# Edits to a minibinder against mRNA interferase

The target was mRNA interferase: MAETRSRRTGRQDFPQRGEIFLTALDPALGHEIKKTRPALVIQNDVTNRYGMTTIVAAITSKVWVPPYPNEVVIQPSTTGLDVVSTVRLDQIRTVDRKRLLKRLGKADERVMRKVDEAISISLGLVKL

The starting binder had 63 residues: DWRELVRAMYKRYKEGDDNPSAVRNILVLIKRELGEKKEEAAKRVARKDFDDVEAIIAAADSA

Computed backbone of the complex, before any changes:
């Protein structure tokens, strides 16, 4: 059907890496982050453009001092969110695009460099 | 002061269950602040017993 392909091939109509969406995370199990909350798109844009799924990191309004190295504290001024928040790179999840409800903003380049480091820590790509 | 950062991360771990990766996160901090030699010393202690954050700090300090 043309409708399915048009969504996949539309410019700027796909979730881009660094964008923040209000995201439906239910159902979830155990210690997985639940409910509808902001999430940061971390999947590459080639796959984001042509795929039916993306990869996100959950965002919480909880802020720890200091944050763990696999967490990134983000400011409203650099993201468009209303409050200081924490991106949880221990809460990475593949989601269907239908779970992305509303675009809330986009993380700037400085934030995304910190996110890249945090991803590497969470996925064991930093040698210890 | 890196020691205070380590203590704060450990306190969060002891008080919360939201992010149980405290060991790895603390070792990453020690490596970033002090280098690989001191991180290796801290890691050796943490492997034996992650219940004594002051022992981990002391090992990193003395390495």

All structures and binding effects described here were computed, not measured.

## Helices 1 and 2 at the target's Trp64–Glu71 stretch

R12P+N19T+A22L gave a far poorer predicted binder than the starting design. Binder Arg12 had rested against target Trp64 and Tyr68 and formed a salt bridge with Glu71. Binder Asn19 had hydrogen-bonded to that same glutamate, while Ala22 only grazed the target. The variant could not be placed reliably. Lost polar pairing and a proline within helix 1 were both plausible causes.

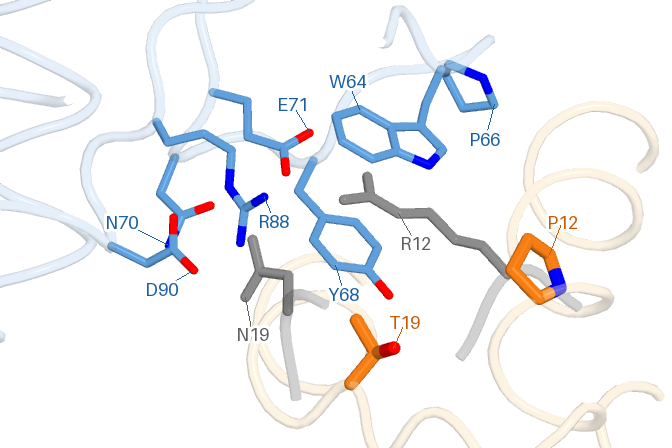
R12P and N19T overlaid on the earlier pose, with old side chains gray, new ones orange and target residues, including Trp64, Tyr68 and Glu71, blue. Only one of the repeated predictions is pictured each time, with dashes for its possible hydrogen bonds; only those that persist from model to model count as bonds in the text.

Predicted binding was stronger with M9Y+N25Q+E39L, which became the incumbent. Binder Tyr9 kept methionine's contacts with target Pro66, Tyr68 and Pro69 and also reached Pro67, hydrogen-bonding to its backbone. Binder Gln25 kept a backbone hydrogen bond to target Asn70 and traded the side-chain bond for packing. Binder Leu39 gave target Leu128 a nonpolar neighbor. Any of these edits could have contributed.

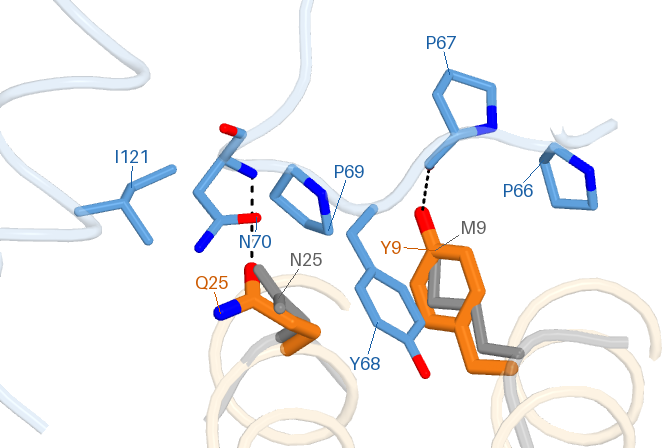
M9Y and N25Q beside target Pro66 through Asn70 and Ile121.

R32T+K43E was predicted to bind far worse. Binder Arg32 had formed a salt bridge with target Glu117, and binder Lys43 had hydrogen-bonded to the backbone of target Leu128. No dependable binding geometry emerged. A glutamate near the end of the target chain may have added repulsion to those losses.

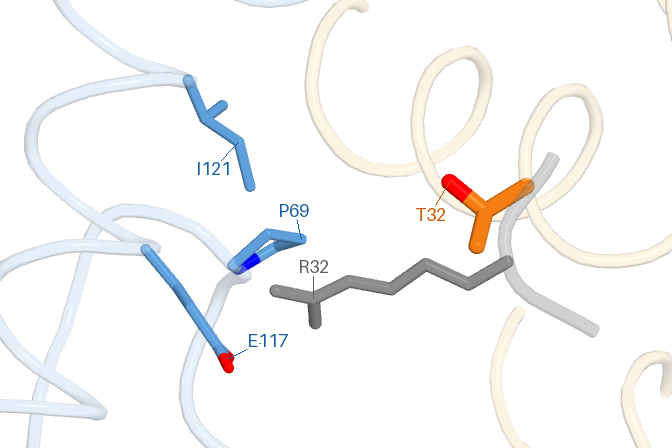
R32T with target Pro69, Glu117 and Ile121.

Y9F+K31A weakened predicted binding. Binder Phe9 kept the ring contacts but lacked the hydroxyl to bond with target Pro67. Binder Ala31 lost lysine's hydrogen bond to the backbone of target Lys127, and binder Lys43 let go of target Leu128. A new salt bridge from binder Asp18 to target Lys62 apparently did not compensate.

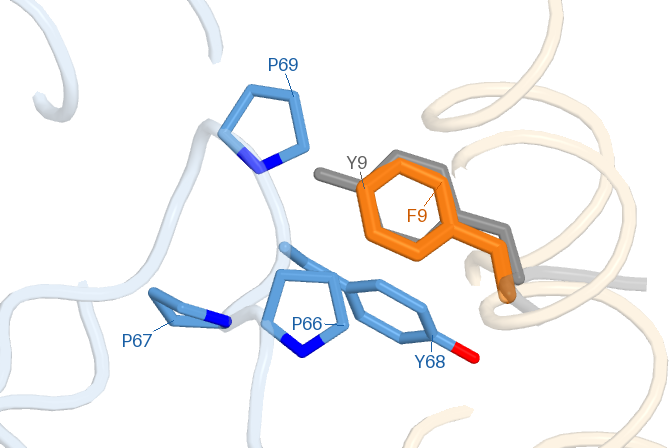
Y9F with target Pro66, Pro67, Tyr68 and Pro69.

R12L alone made a far poorer predicted binder, and its position on the target was uncertain. Leucine suits a helix and can contact aromatic rings, but it cannot form a salt bridge with target Glu71. This suggested that arginine's charge or reach mattered.

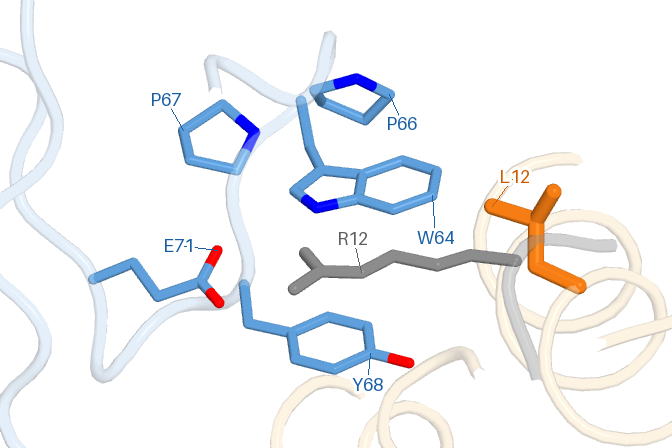
R12L overlaid on the earlier pose, near target Trp64, Tyr68 and Glu71.

The Y13R+Q25F+K31L variant was predicted to bind worse. Binder position 13 stayed peripheral, while Phe25 and Leu31 gave up hydrogen bonds to the target backbone at Asn70 and Lys127, respectively. Binder Val28 also lost target Pro69 and Ile121, and binder Arg32 lost its salt bridge. New contacts from binder Asp17 and Ala22 to target Tyr68 suggested a shifted fit.

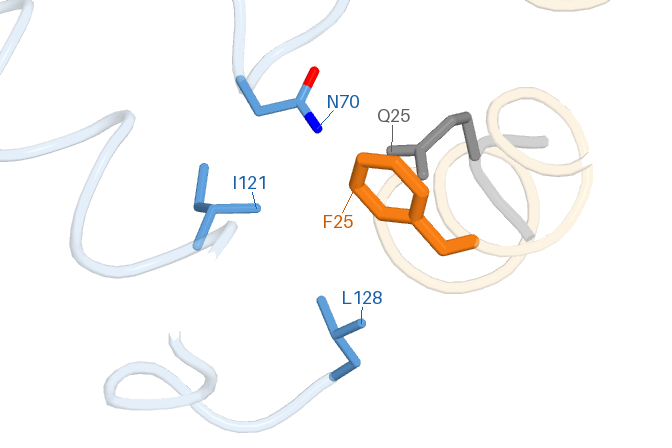
Q25F with target Asn70, Ile121 and Leu128, the old binder overlaid on the new pose.

L5T produced a better predicted binder and was carried forward. Both leucine and threonine lay against target Pro66 from this position in helix 1, so the contacts did not explain the gain.

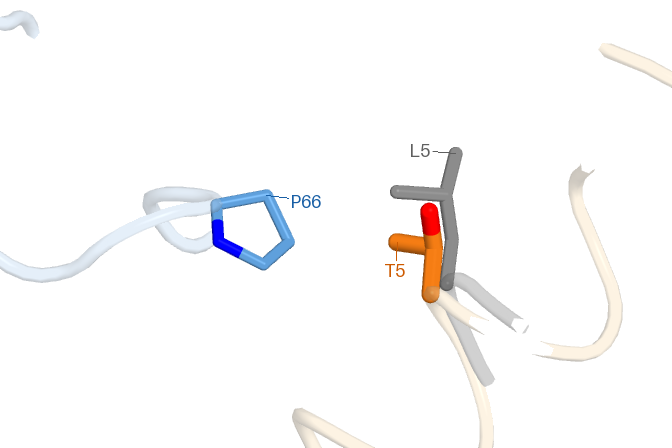
L5T beside target Pro66.

## The binder's arginine contacts and the interface periphery

With Y9I+R12I+R24F, predicted binding was far weaker. The edits removed binder Tyr9's hydrogen bond, Arg12's salt bridge and Arg24's hydrogen bonds to the target backbone at Ile121 and Val126. None of the nonpolar replacements could supply these, and the modelled complex was unreliable. The separate costs remained unknown.

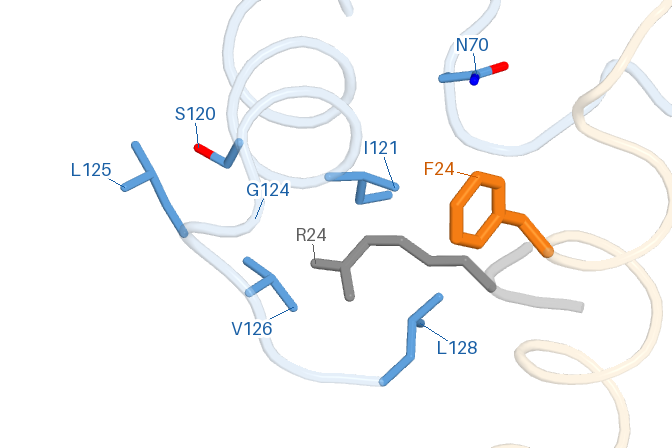
R24F among target residues including Ile121, Val126 and Leu128.

R24V+V28L+L34I was a much poorer predicted binder. Binder Val24 lost arginine's hydrogen bonds and only brushed target Leu128. Binder Leu28 kept valine's partners, and position 34 remained outside the interface. Binder Ala8 and Gln25 also separated from target Pro66 and Asn70, respectively, perhaps because the resized side chains altered how helix 2 sat.

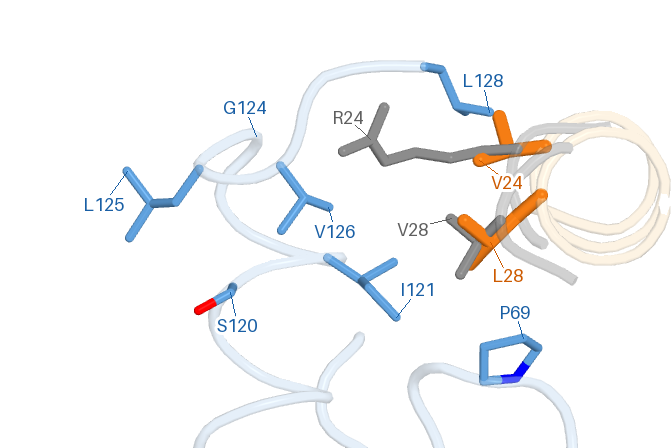
V28L and R24V with target residues including Pro69, Ile121 and Leu128.

D61E left predicted binding about the same and was not kept. Neither acid made steady contact with the target from helix 4. A hydrogen bond that the incumbent made between binder Asn19 and target Asp90 disappeared without evident cost.

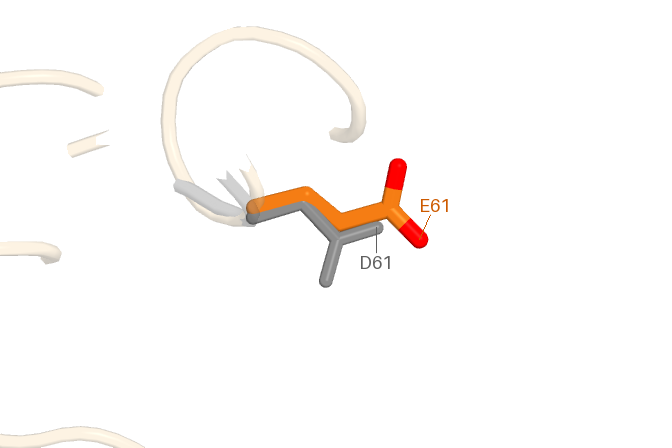
D61E, with no target residue near enough to show.

R12F was predicted to bind far worse, and no clear placement was found. An aromatic ring might have complemented target Trp64 and Tyr68, but like leucine it offered Glu71 no positive charge. Hydrophobic bulk alone appeared insufficient at binder position 12.

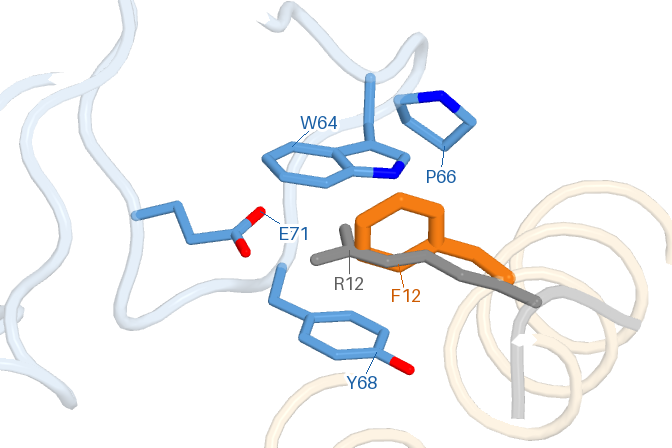
R12F overlaid on the earlier pose, with target Trp64, Pro66, Tyr68 and Glu71.

Y13G+D17G strengthened predicted binding, and both edits joined the incumbent. Binder Tyr13 in helix 1 and Asp17 in the following loop had only skimmed the target around Tyr68. Afterward, binder Asn19 lost its contacts with target Tyr68, Glu71 and Asp90, and binder Arg12 sat near the like-charged target Arg88. These changes did not account for the gain, although glycine may have eased the turn between the helices.

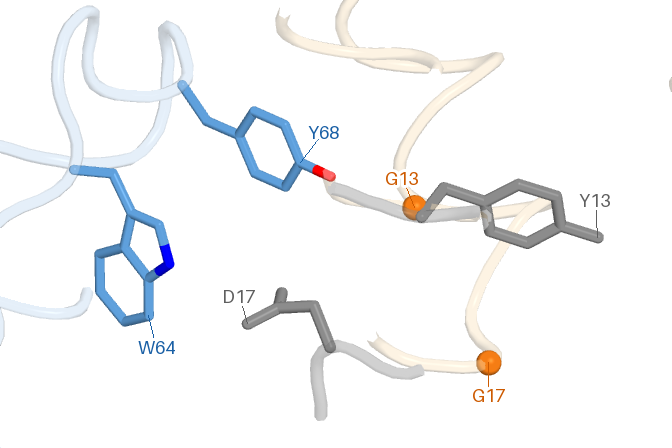
Y13G and D17G near target Trp64 and Tyr68.

S21L+R24Y+D49N was a poorer predicted binder. Binder Tyr24 preserved arginine's hydrogen bond to the backbone of target Ile121 and its contact with Leu128, and added packing against Ile121. Binder positions 21 and 49 had no lasting target contact, yet Gln25 lost its hold on target Asn70, a possible source of the decline.

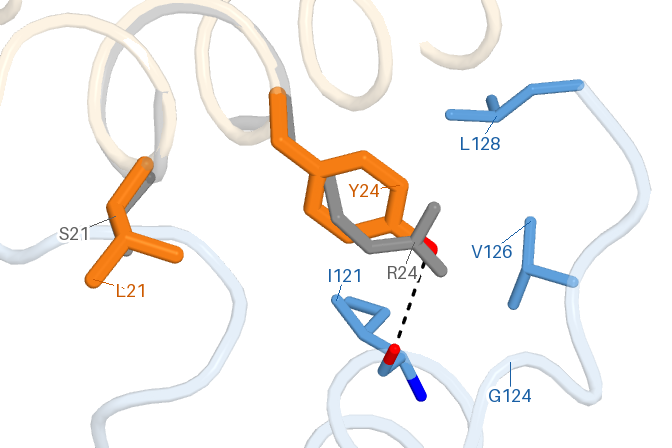
R24Y and S21L with target Ile121, Gly124, Val126 and Leu128.

Predicted binding was essentially unchanged by Y10F+R24Y+E40Q, so the incumbent stayed. Binder Tyr24 made the same contacts as in the previous variant, Phe10 lay off the interface, and Gln40 just reached target Leu128. Tyrosine therefore seemed tolerable at position 24. The previous decline may have come from S21L or D49N, though neither was tested alone.

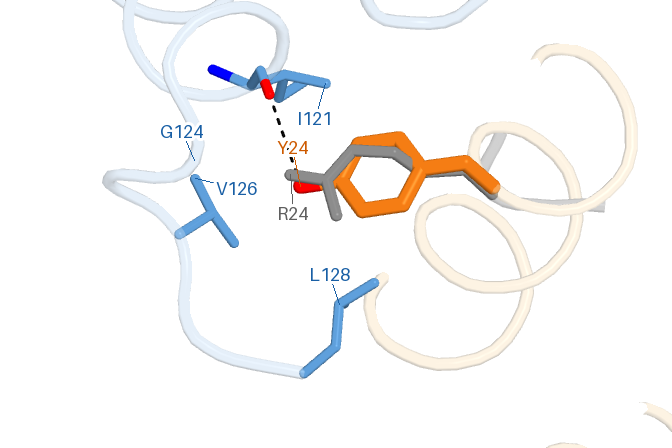
R24Y with target Ile121, Gly124, Val126 and Leu128.

## Helix 1 at target Pro66

T5M+A8Y was predicted to bind much worse. Both new binder residues still met target Pro66, and Tyr8 also reached target Val65. The binder backbone at Tyr9 and Gly13 even gained hydrogen bonds to target Tyr68. The added contacts left the outcome unexplained, though the larger side chains may have crowded the target loop.

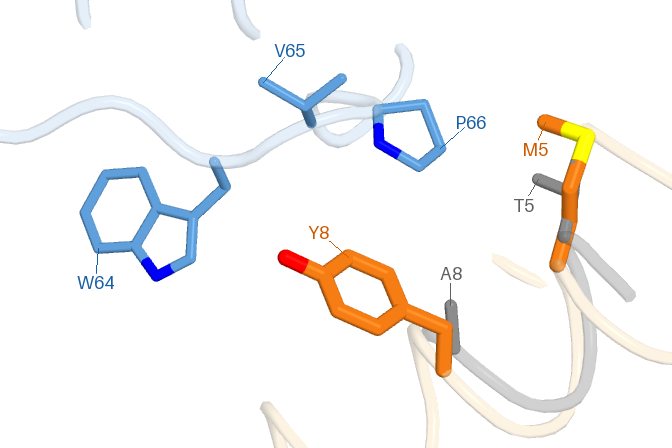
A8Y and T5M beside target Trp64, Val65 and Pro66.

## The target's C-terminal tail and the binder scaffold

K31L by itself made predicted binding far weaker, leaving no trustworthy model of the complex. Leucine could not replace binder Lys31's hydrogen bond to the backbone of target Lys127. The same loss may have contributed to the declines of both earlier variants that replaced this lysine.

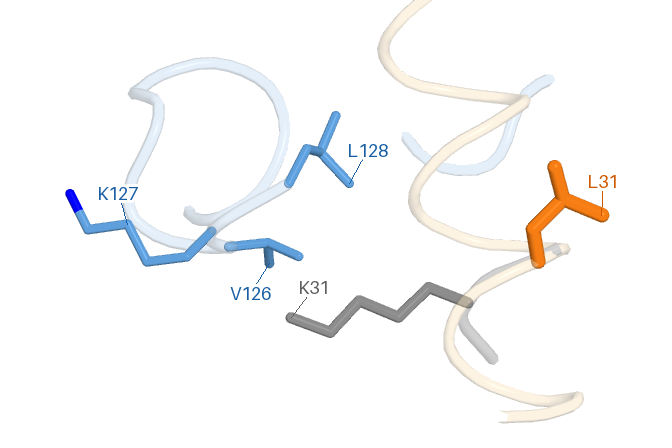
K31L overlaid on the earlier pose, beside target Val126, Lys127 and Leu128.

L27V+I57L yielded a far poorer predicted binder. Binder Leu27 had leaned against target Leu128, a contact the shorter valine did not sustain, and binder Gln25 lost target Asn70. Reduced hydrophobic reach was a plausible cause, but I57L, off the interface in helix 4, might also have disturbed the fold.

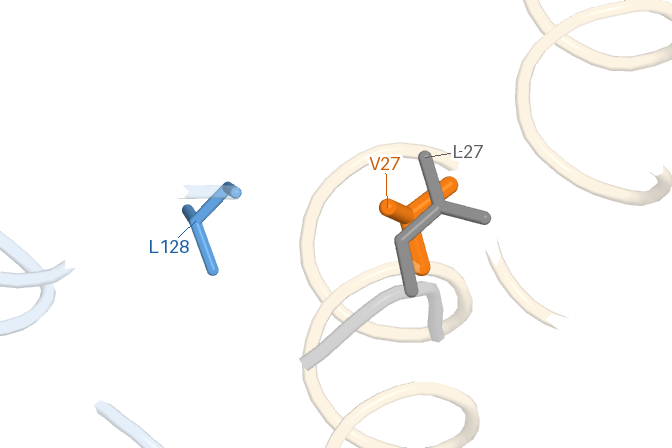
L27V beside target Leu128.

A46I was predicted to bind about as well as the incumbent and was not retained. Neither side chain at this helix 3 position engaged the target steadily, consistent with the neutral result.

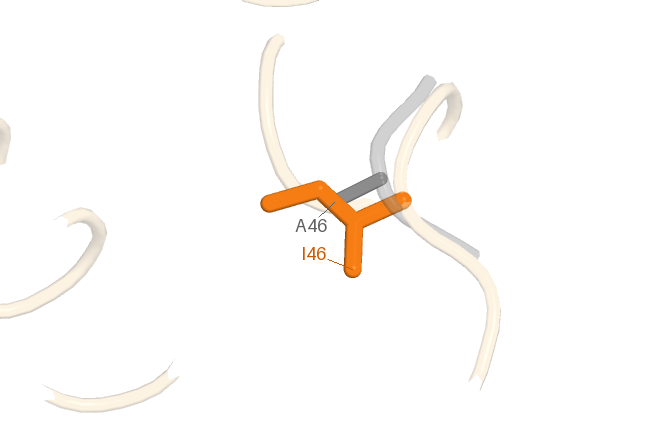
A46I, with no target residue close enough to draw.

## The whole interface

The best design combined M9Y+N25Q+E39L, L5T and Y13G+D17G. It was a far better predicted binder than the starting design, and its interface was modelled with confidence.

Its sequence was: DWRETVRAYYKRGKEGGDNPSAVRQILVLIKRELGEKKLEAAKRVARKDFDDVEAIIAAADSA

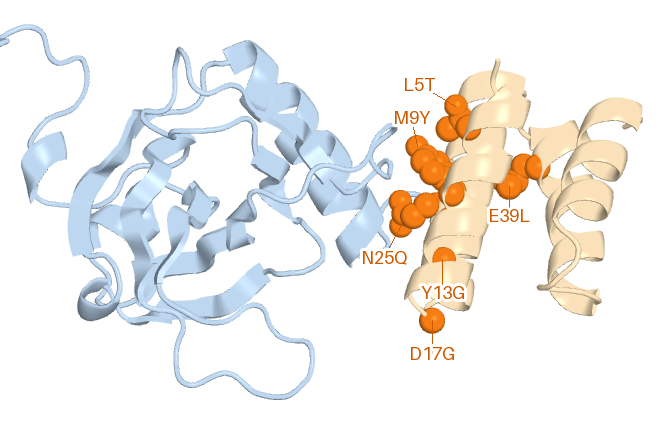
The final complex, with the target pale blue, the binder pale orange and side chains that differ from the start as orange spheres.

At the target's Trp64–Glu71 stretch, the predictions favored arginine at binder position 12, where it could both lie against aromatic rings and pair with target Glu71. They also favored binder Tyr9 and Gln25, which combined packing with hydrogen bonds to the target backbone, although neither was tested alone. Small residues at binder positions 5 and 8 appeared to suit target Pro66, and glycines at binder positions 13 and 17 were favored as a pair.

Around target Ile121 and the tail, the favored arrangement placed nonpolar binder Leu27, Val28 and Leu39 against target Leu128, with hydrogen-bond donors to the target backbone at binder positions 24, 31 and 43. Lys31 had the most direct support, while position 24 seemed to accept arginine or tyrosine. The predictions argued against nonpolar replacements at binder positions 12 and 31. Less directly, they disfavored nonpolar residues at 24 and 25, added bulk at 5 and 8, a shorter side chain at 27, and removing the positive charges at 32 and 43 together.